Student: What surface does the binder cover on this target, a ketosteroid isomerase-like protein from Pseudomonadota?

Tutor: A patch of helices and adjoining loops, with both nonpolar and charged side chains. Nothing here is measured: every structure and outcome is a computed prediction.

Student: The target sequence is MSINRDTVASFYAALAAGDAGAALGTMAEDINWVGMDGWPYRATGRGPEAVAEGILAPMMADWEHLTVTPASILDAGDVVVATGRYGGVHRSTGKTLDVAFAHLWEVNDGKLAGFRQFTDTLLVDRAMR

The starting binder, a nanobody, is EVQLQESGGGLVQAGGSLRLSCAASGSNFSSLWMGWYRQAPGKQREVVAVITSSGGASYVDSVKGRFTISRDNAKNTVYLQMNSLKPEDTAVYYCNVIKLFSIEEGEWGKGTLVTVSS

Backbone model:
Amino acid sequence: MSINRDTVASFYAALAAGDAGAALGTMAEDINWVGMDGWPYRATGRGPEAVAEGILAPMMADWEHLTVTPASILDAGDVVVATGRYGGVHRSTGKTLDVAFAHLWEVNDGKLAGFRQFTDTLLVDRAMR
Amino acid sequence: EVQLQESGGGLVQAGGSLRLSCAASGSNFSSLWMGWYRQAPGKQREVVAVITSSGGASYVDSVKGRFTISRDNAKNTVYLQMNSLKPEDTAVYYCNVIKLFSIEEGEWGKGTLVTVSS
């Protein structure tokens, strides 16, 4: 098992446990978090606090029973690729989200240093309207 | 386990203000994300505001610009300042720990009733 793959897996495990401190603790202080074009949430800078405030907290406010469920986590050398599904219910519309994602992770020195997200933002947008 | 006690509710005229408090007992309050929720008669409990461990706040659309969530880690307390209150804000208000991407519910306190009359 690769150390980089294990680092990425620990992030998803922390999210599933609801442990914000553990999830943010996997990140490098200058993590670069790049969401899919059209994703409604955006960090205003680098670092775990920017991710927490710009992305994770607004998502918790907007969505009920929100889940990020990896199906596969593959060490591809320079990056780790995770694929899986987002699930949840939008609080304002009552509509269900069930979409696939791919996440590309850069891991440096045992910390998450970069994140790039690919997902179906049309389905996300439809659930929000 | 975290024990929660809400206070500060009451009867207020539309346009008025109230400040709710949530006293939390237990370790690691400063590392927890906290939220305010409300439950109106005949409706499901819903989140109103979220505050991160570092103080970053997010709100549902219906309260943006009117409500402010804050925390005092030295007192293990979360606050909800509610301004420009509307009759639609009438509900029992609860605080609880926010668990990221988890469907587990923590224990709920008794809540504090806010009634907004027109």

Numbering runs sequentially along each chain, and each variant is compared with the template, the best design so far. First comes F101W in the binder's CDR3. The starting design has no reliable docking, so F101 has no known partners. Is the variant predicted to outperform it?

Tutor: No, it is predicted to underperform. It also lacks a reliable docking, so contacts cannot explain the drop. F101 stays.

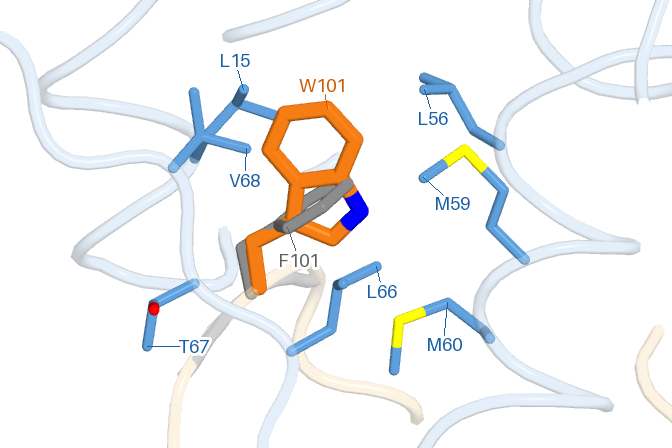
F101W near target L15, M59, M60 and L66, with the old side chain gray, the new one orange and target residues blue. Here and below, any dashes link polar atoms that lie close in one sampled model; the text follows the consensus of the predictions, so the two can differ.

Student: S58 in CDR2 likewise has no assignable contacts. Would S58G leave predicted binding unaffected?

Tutor: No, it would drop. The binder's placement remains uncertain, leaving no structural explanation, and we keep serine.

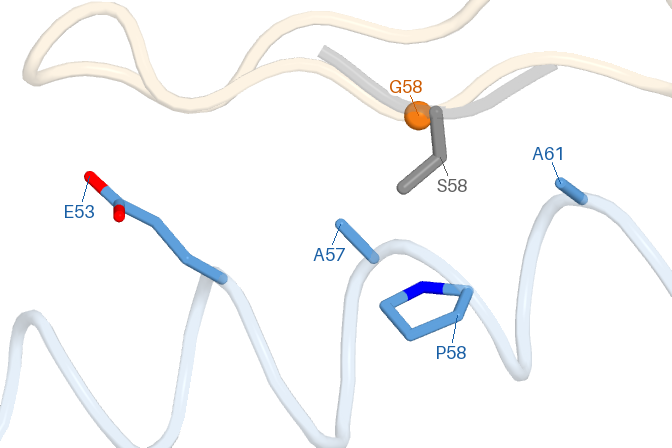
S58G with target E53, A57, P58 and A61.

Student: Back in CDR3, I103 has no established partner either. Is I103E likely to strengthen binding?

Tutor: Yes, the predicted gain is large. The binder now has a credible placement, with E103 resting against target H65 and hydrogen bonding to it. A carboxylate can accept a hydrogen bond where isoleucine's side chain cannot, which may help anchor the loop. This variant becomes the template.

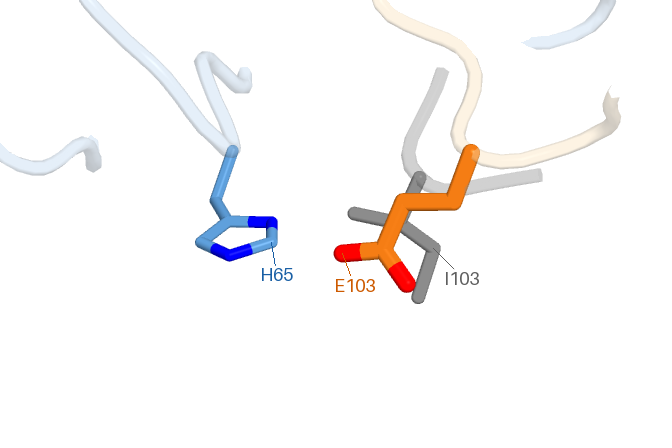
I103E with target H65.

Student: E103G removes the side chain that bonds to H65. Tell me whether the variant gains or loses modelled affinity.

Tutor: It loses affinity in the model. Glycine only grazes target H65 and L66. Binder V47 picks up target A61, but binder L100 loses its backbone hydrogen bond with target G18. The earlier gain therefore seems to involve what glutamate supplies, beyond simply removing isoleucine. E103 stays.

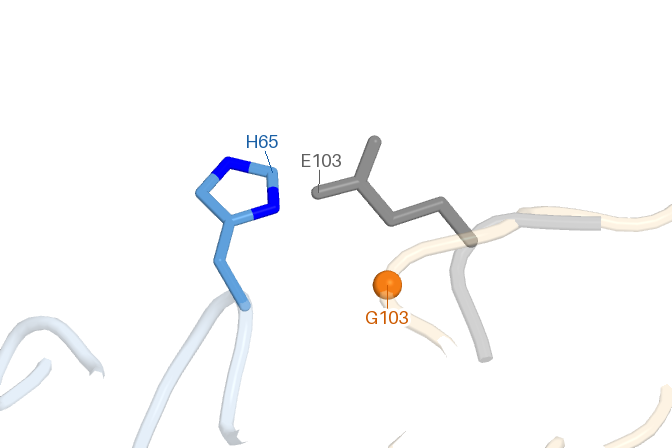
E103G with target H65.

Student: G56 in CDR2 just brushes target E53. Is it correct that G56K outperforms the template in predicted binding?

Tutor: No, it falls far short, and the model can no longer place the binder reliably. Lysine might seem a natural partner for E53, but there may be no room for it, or the turn may need backbone angles that suit glycine. We keep G56.

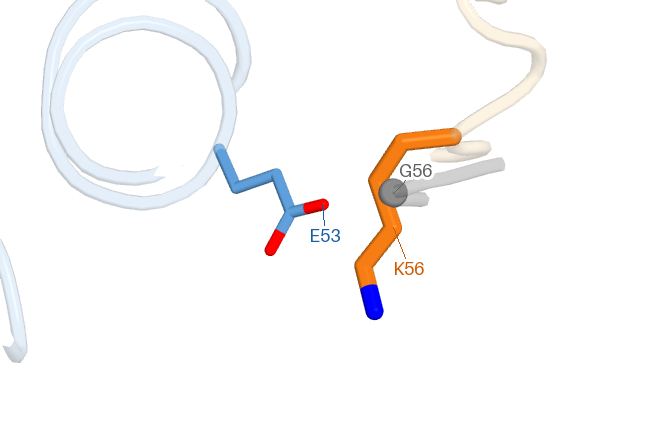
G56K with target E53.

Student: K99 in CDR3 lies against target G18. Is it true that K99R would leave binding unaffected?

Tutor: No, predicted binding would rise. Arginine lies against the same G18, so the contacts don't explain the gain. Its broad, flat end may cover that spot better. The template now carries R99 and E103.

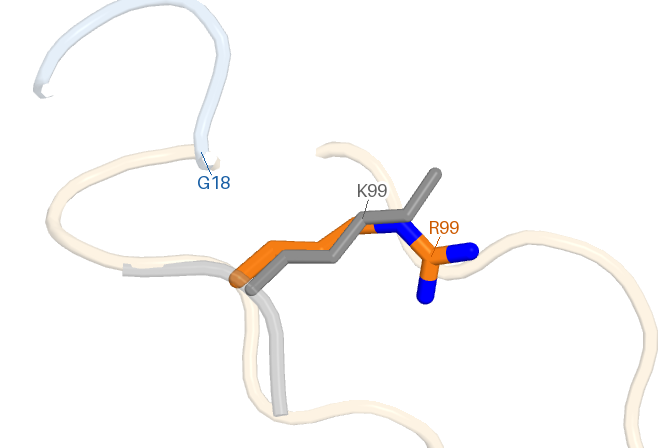
K99R with target G18.

Student: E103D shortens the side chain that touches and bonds to target H65. Is that likely to strengthen binding?

Tutor: No, it is probably neutral in the model. Aspartate keeps both the contact and the hydrogen bond, suggesting that the acidic group matters more than its exact reach. The template retains glutamate.

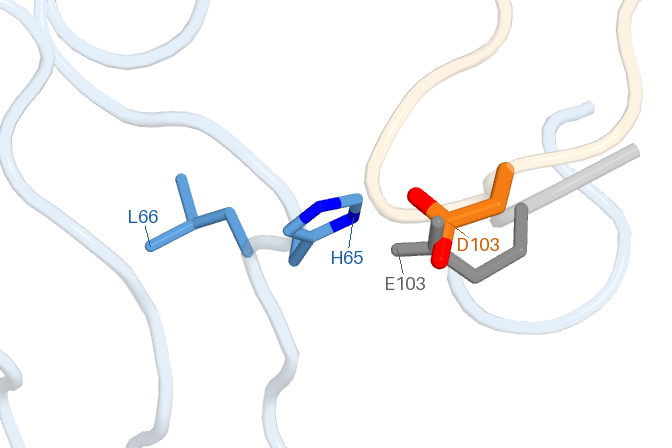
E103D with target H65 and L66.

Student: L100 in CDR3 nestles against target L15, A20 and M60, and its backbone bonds to G18. Does L100F gain or lose predicted affinity?

Tutor: It loses a great deal, and no dependable docking remains. Phenylalanine suits nonpolar surroundings, but its rigid ring is probably the wrong size or shape for this space. L100 stays.

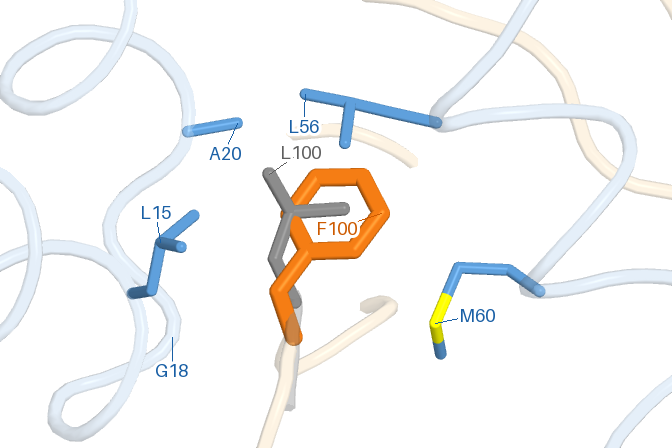
L100F with target L15, G18, A20, L56 and M60.

Student: L100A puts a smaller side chain among those same neighbors. Is that variant expected to outperform the template?

Tutor: No, it is expected to do far worse, again without a trustworthy placement. Alanine presumably leaves the hydrophobic space unfilled. With both a larger and a smaller residue failing, leucine looks like a close fit, and we keep it.

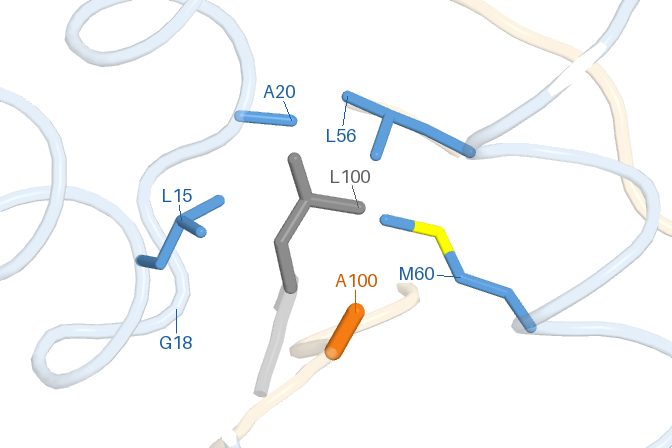
L100A with target L15, G18, A20, L56 and M60.

Student: S54 in CDR2 touches target E49 and hydrogen bonds to E53. Would S54A leave predicted binding unaffected?

Tutor: Yes, essentially unaffected. Alanine still touches E49 but gives up the bond to E53. That bond may be worth little because water can replace it. The template keeps serine.

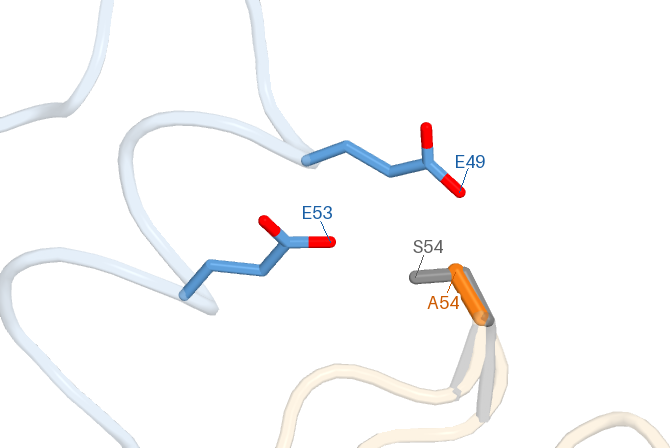
S54A with target E49 and E53.

Student: R99F trades the charged residue lying on target G18 for an aromatic one. Is it likely to strengthen binding?

Tutor: No, the prediction is about level. Phenylalanine also lies on G18, so positive charge appears unnecessary in this template. Both side chains have a broad, flat group, which may suit the exposed backbone at a glycine. R99 remains.

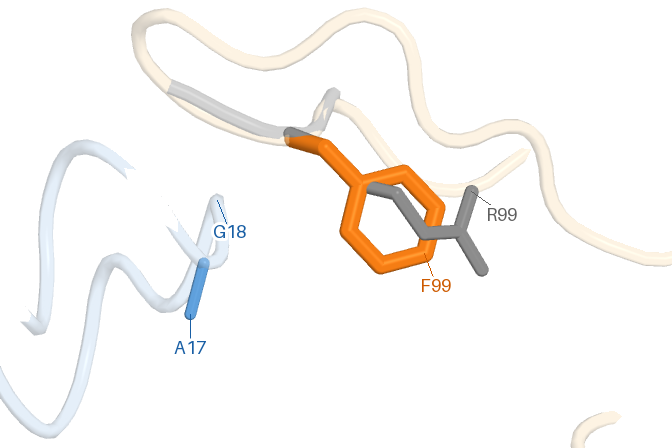
R99F with target A17 and G18.

Student: S102 in CDR3 makes only glancing contact with target L15, A16, A17, G18 and L66. Tell me whether S102G gains or loses affinity.

Tutor: It suffers a large predicted loss. Glycine merely skims G18, and although binder L100 gains target L56, binder E103 no longer nestles against H65. Glycine may loosen the loop and unsettle its neighbors, so even a lightly touching residue can matter. We discard it.

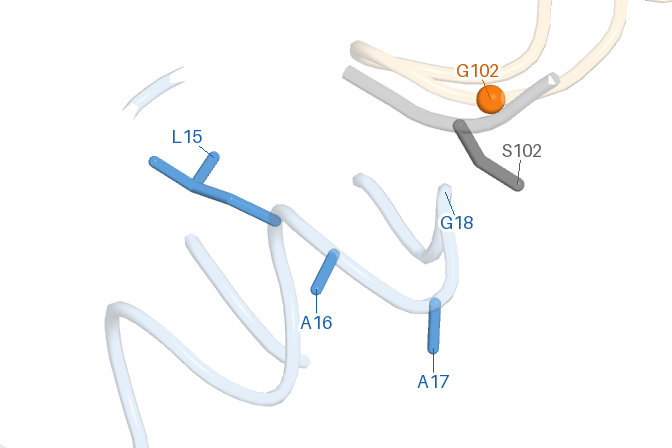
S102G with target L15, A16, A17 and G18.

Student: S102F replaces that same lightly touching serine with a ring. Does it outperform the template in the predictions?

Tutor: Yes, it does. F102 settles against target A16, A17 and G18, whose small size probably lets a ring lie close. The rest of the interface shifts too. Binder R99 hydrogen bonds to the A17 backbone, and binder D61 bonds to target S92 while approaching the like-charged D62. Binder L100 and F101 lose target L15, and F101 also loses T67. The gain may thus reflect both the ring and the rearrangement. F102 joins the template.

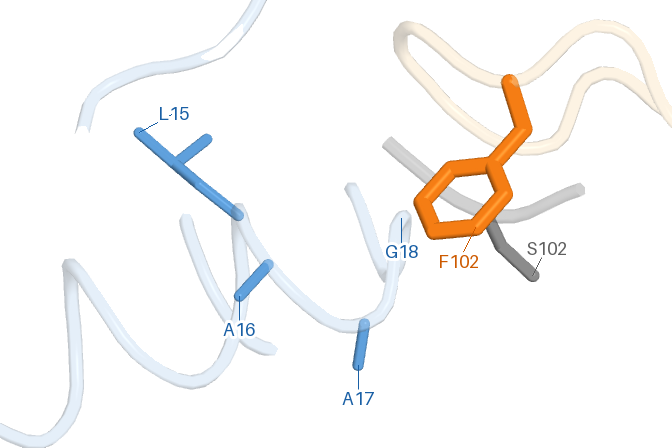
S102F with target L15, A16, A17 and G18, the old binder laid onto the new pose.

Student: Now L100 touches target G18, A20, L56 and M60, still with its backbone bond to G18. In this setting, would L100F leave binding unaffected?

Tutor: No, predicted binding would drop sharply, and the docking again becomes unreliable. The shifted interface apparently accommodates a ring here no better than before. Leucine stays.

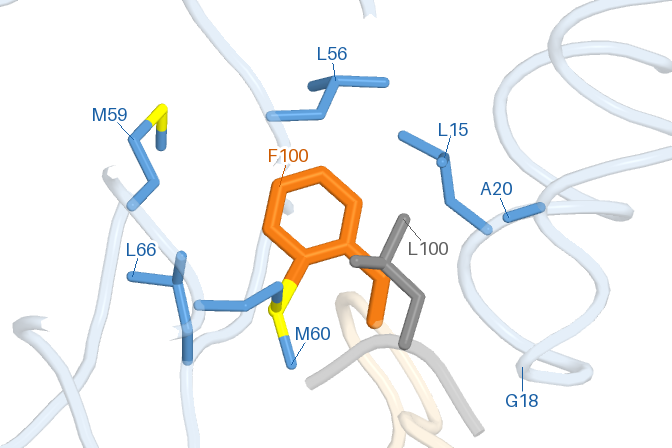
L100F with target L15, G18, A20, L56, M59, M60 and L66.

Student: F102 covers target A16, A17 and G18. Is F102W likely to strengthen binding?

Tutor: No, the model says it weakens it greatly. Tryptophan holds no consistent contact with the target. Its double ring is probably too large to sit where phenylalanine does, so we keep F102.

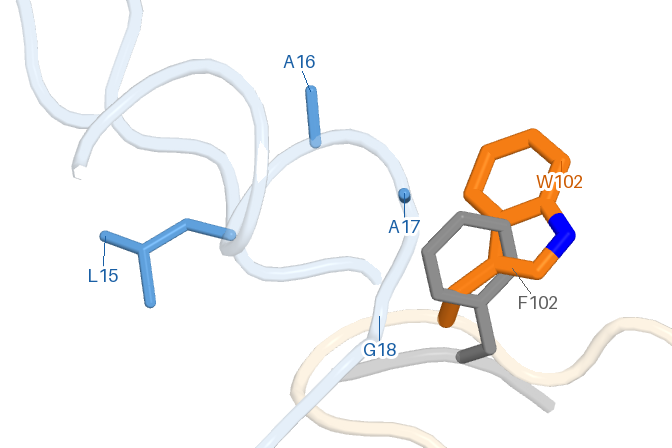
F102W with target L15, A16, A17 and G18.

Student: R99 now hydrogen bonds to the backbone of target A17. Does R99Q gain or lose predicted affinity?

Tutor: It loses heavily. Glutamine touches G18 but lacks the A17 bond, and new contacts elsewhere, binder S54 bonding to target E49 and binder F101 touching L15, do not compensate. The missing bond may matter in this template. Phenylalanine was tolerated before that bond appeared, so glutamine's smaller size could also be responsible. R99 stays.

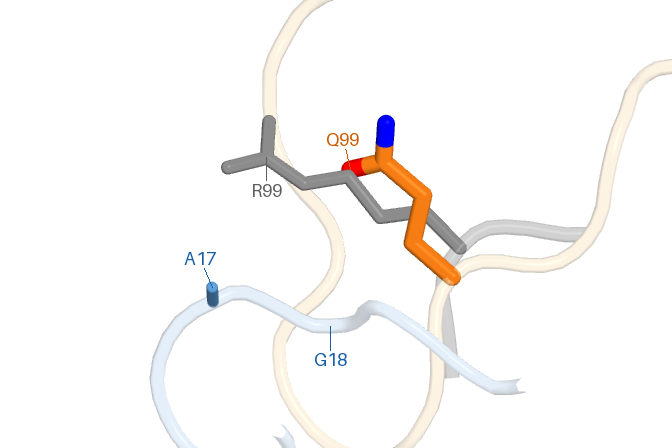
R99Q with target A17 and G18.

Student: Which design comes out best overall?

Tutor: The one carrying I103E, K99R and S102F. It has a confidently modelled interface and is predicted to bind far better than the start. Its sequence is EVQLQESGGGLVQAGGSLRLSCAASGSNFSSLWMGWYRQAPGKQREVVAVITSSGGASYVDSVKGRFTISRDNAKNTVYLQMNSLKPEDTAVYYCNVIRLFFEEEGEWGKGTLVTVSS

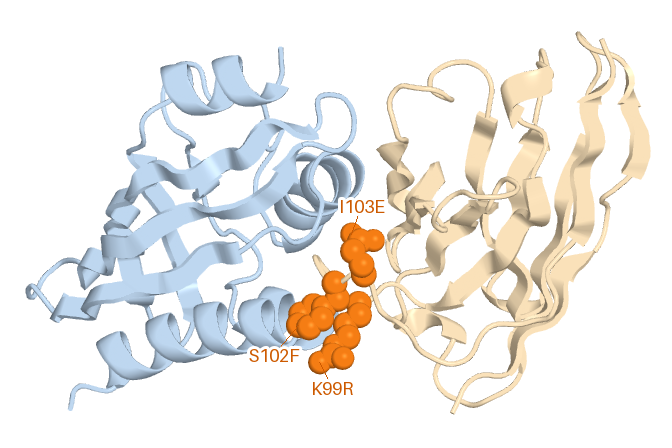
The final complex, target pale blue and binder pale orange, with side chains that differ from the start as orange spheres.

Student: What does this target want from a binder?

Tutor: The predictions favor a CDR3 with a closely fitted hydrophobic center and polar anchors on either side. Binder position 100 wants leucine, against target A20, L56 and M60, with its backbone bonded to G18. F101 meets target M59, M60 and L66, and position 102 favors phenylalanine over A16, A17 and G18. Position 99 does well with arginine, which reaches the A17 backbone. Position 103 favors an acidic side chain beside H65, and in the final model its glutamate also touches target E64 and forms a salt bridge with R91.

Binder W33 and I98 add hydrophobic contact, though no variant tests them. In CDR2, the predictions favor keeping G56 and S58, while the S54 hydroxyl appears dispensable. They argue against alanine or phenylalanine at 100, tryptophan at 101 or 102, glycine at 58, 102 or 103, glutamine at 99 and lysine at 56.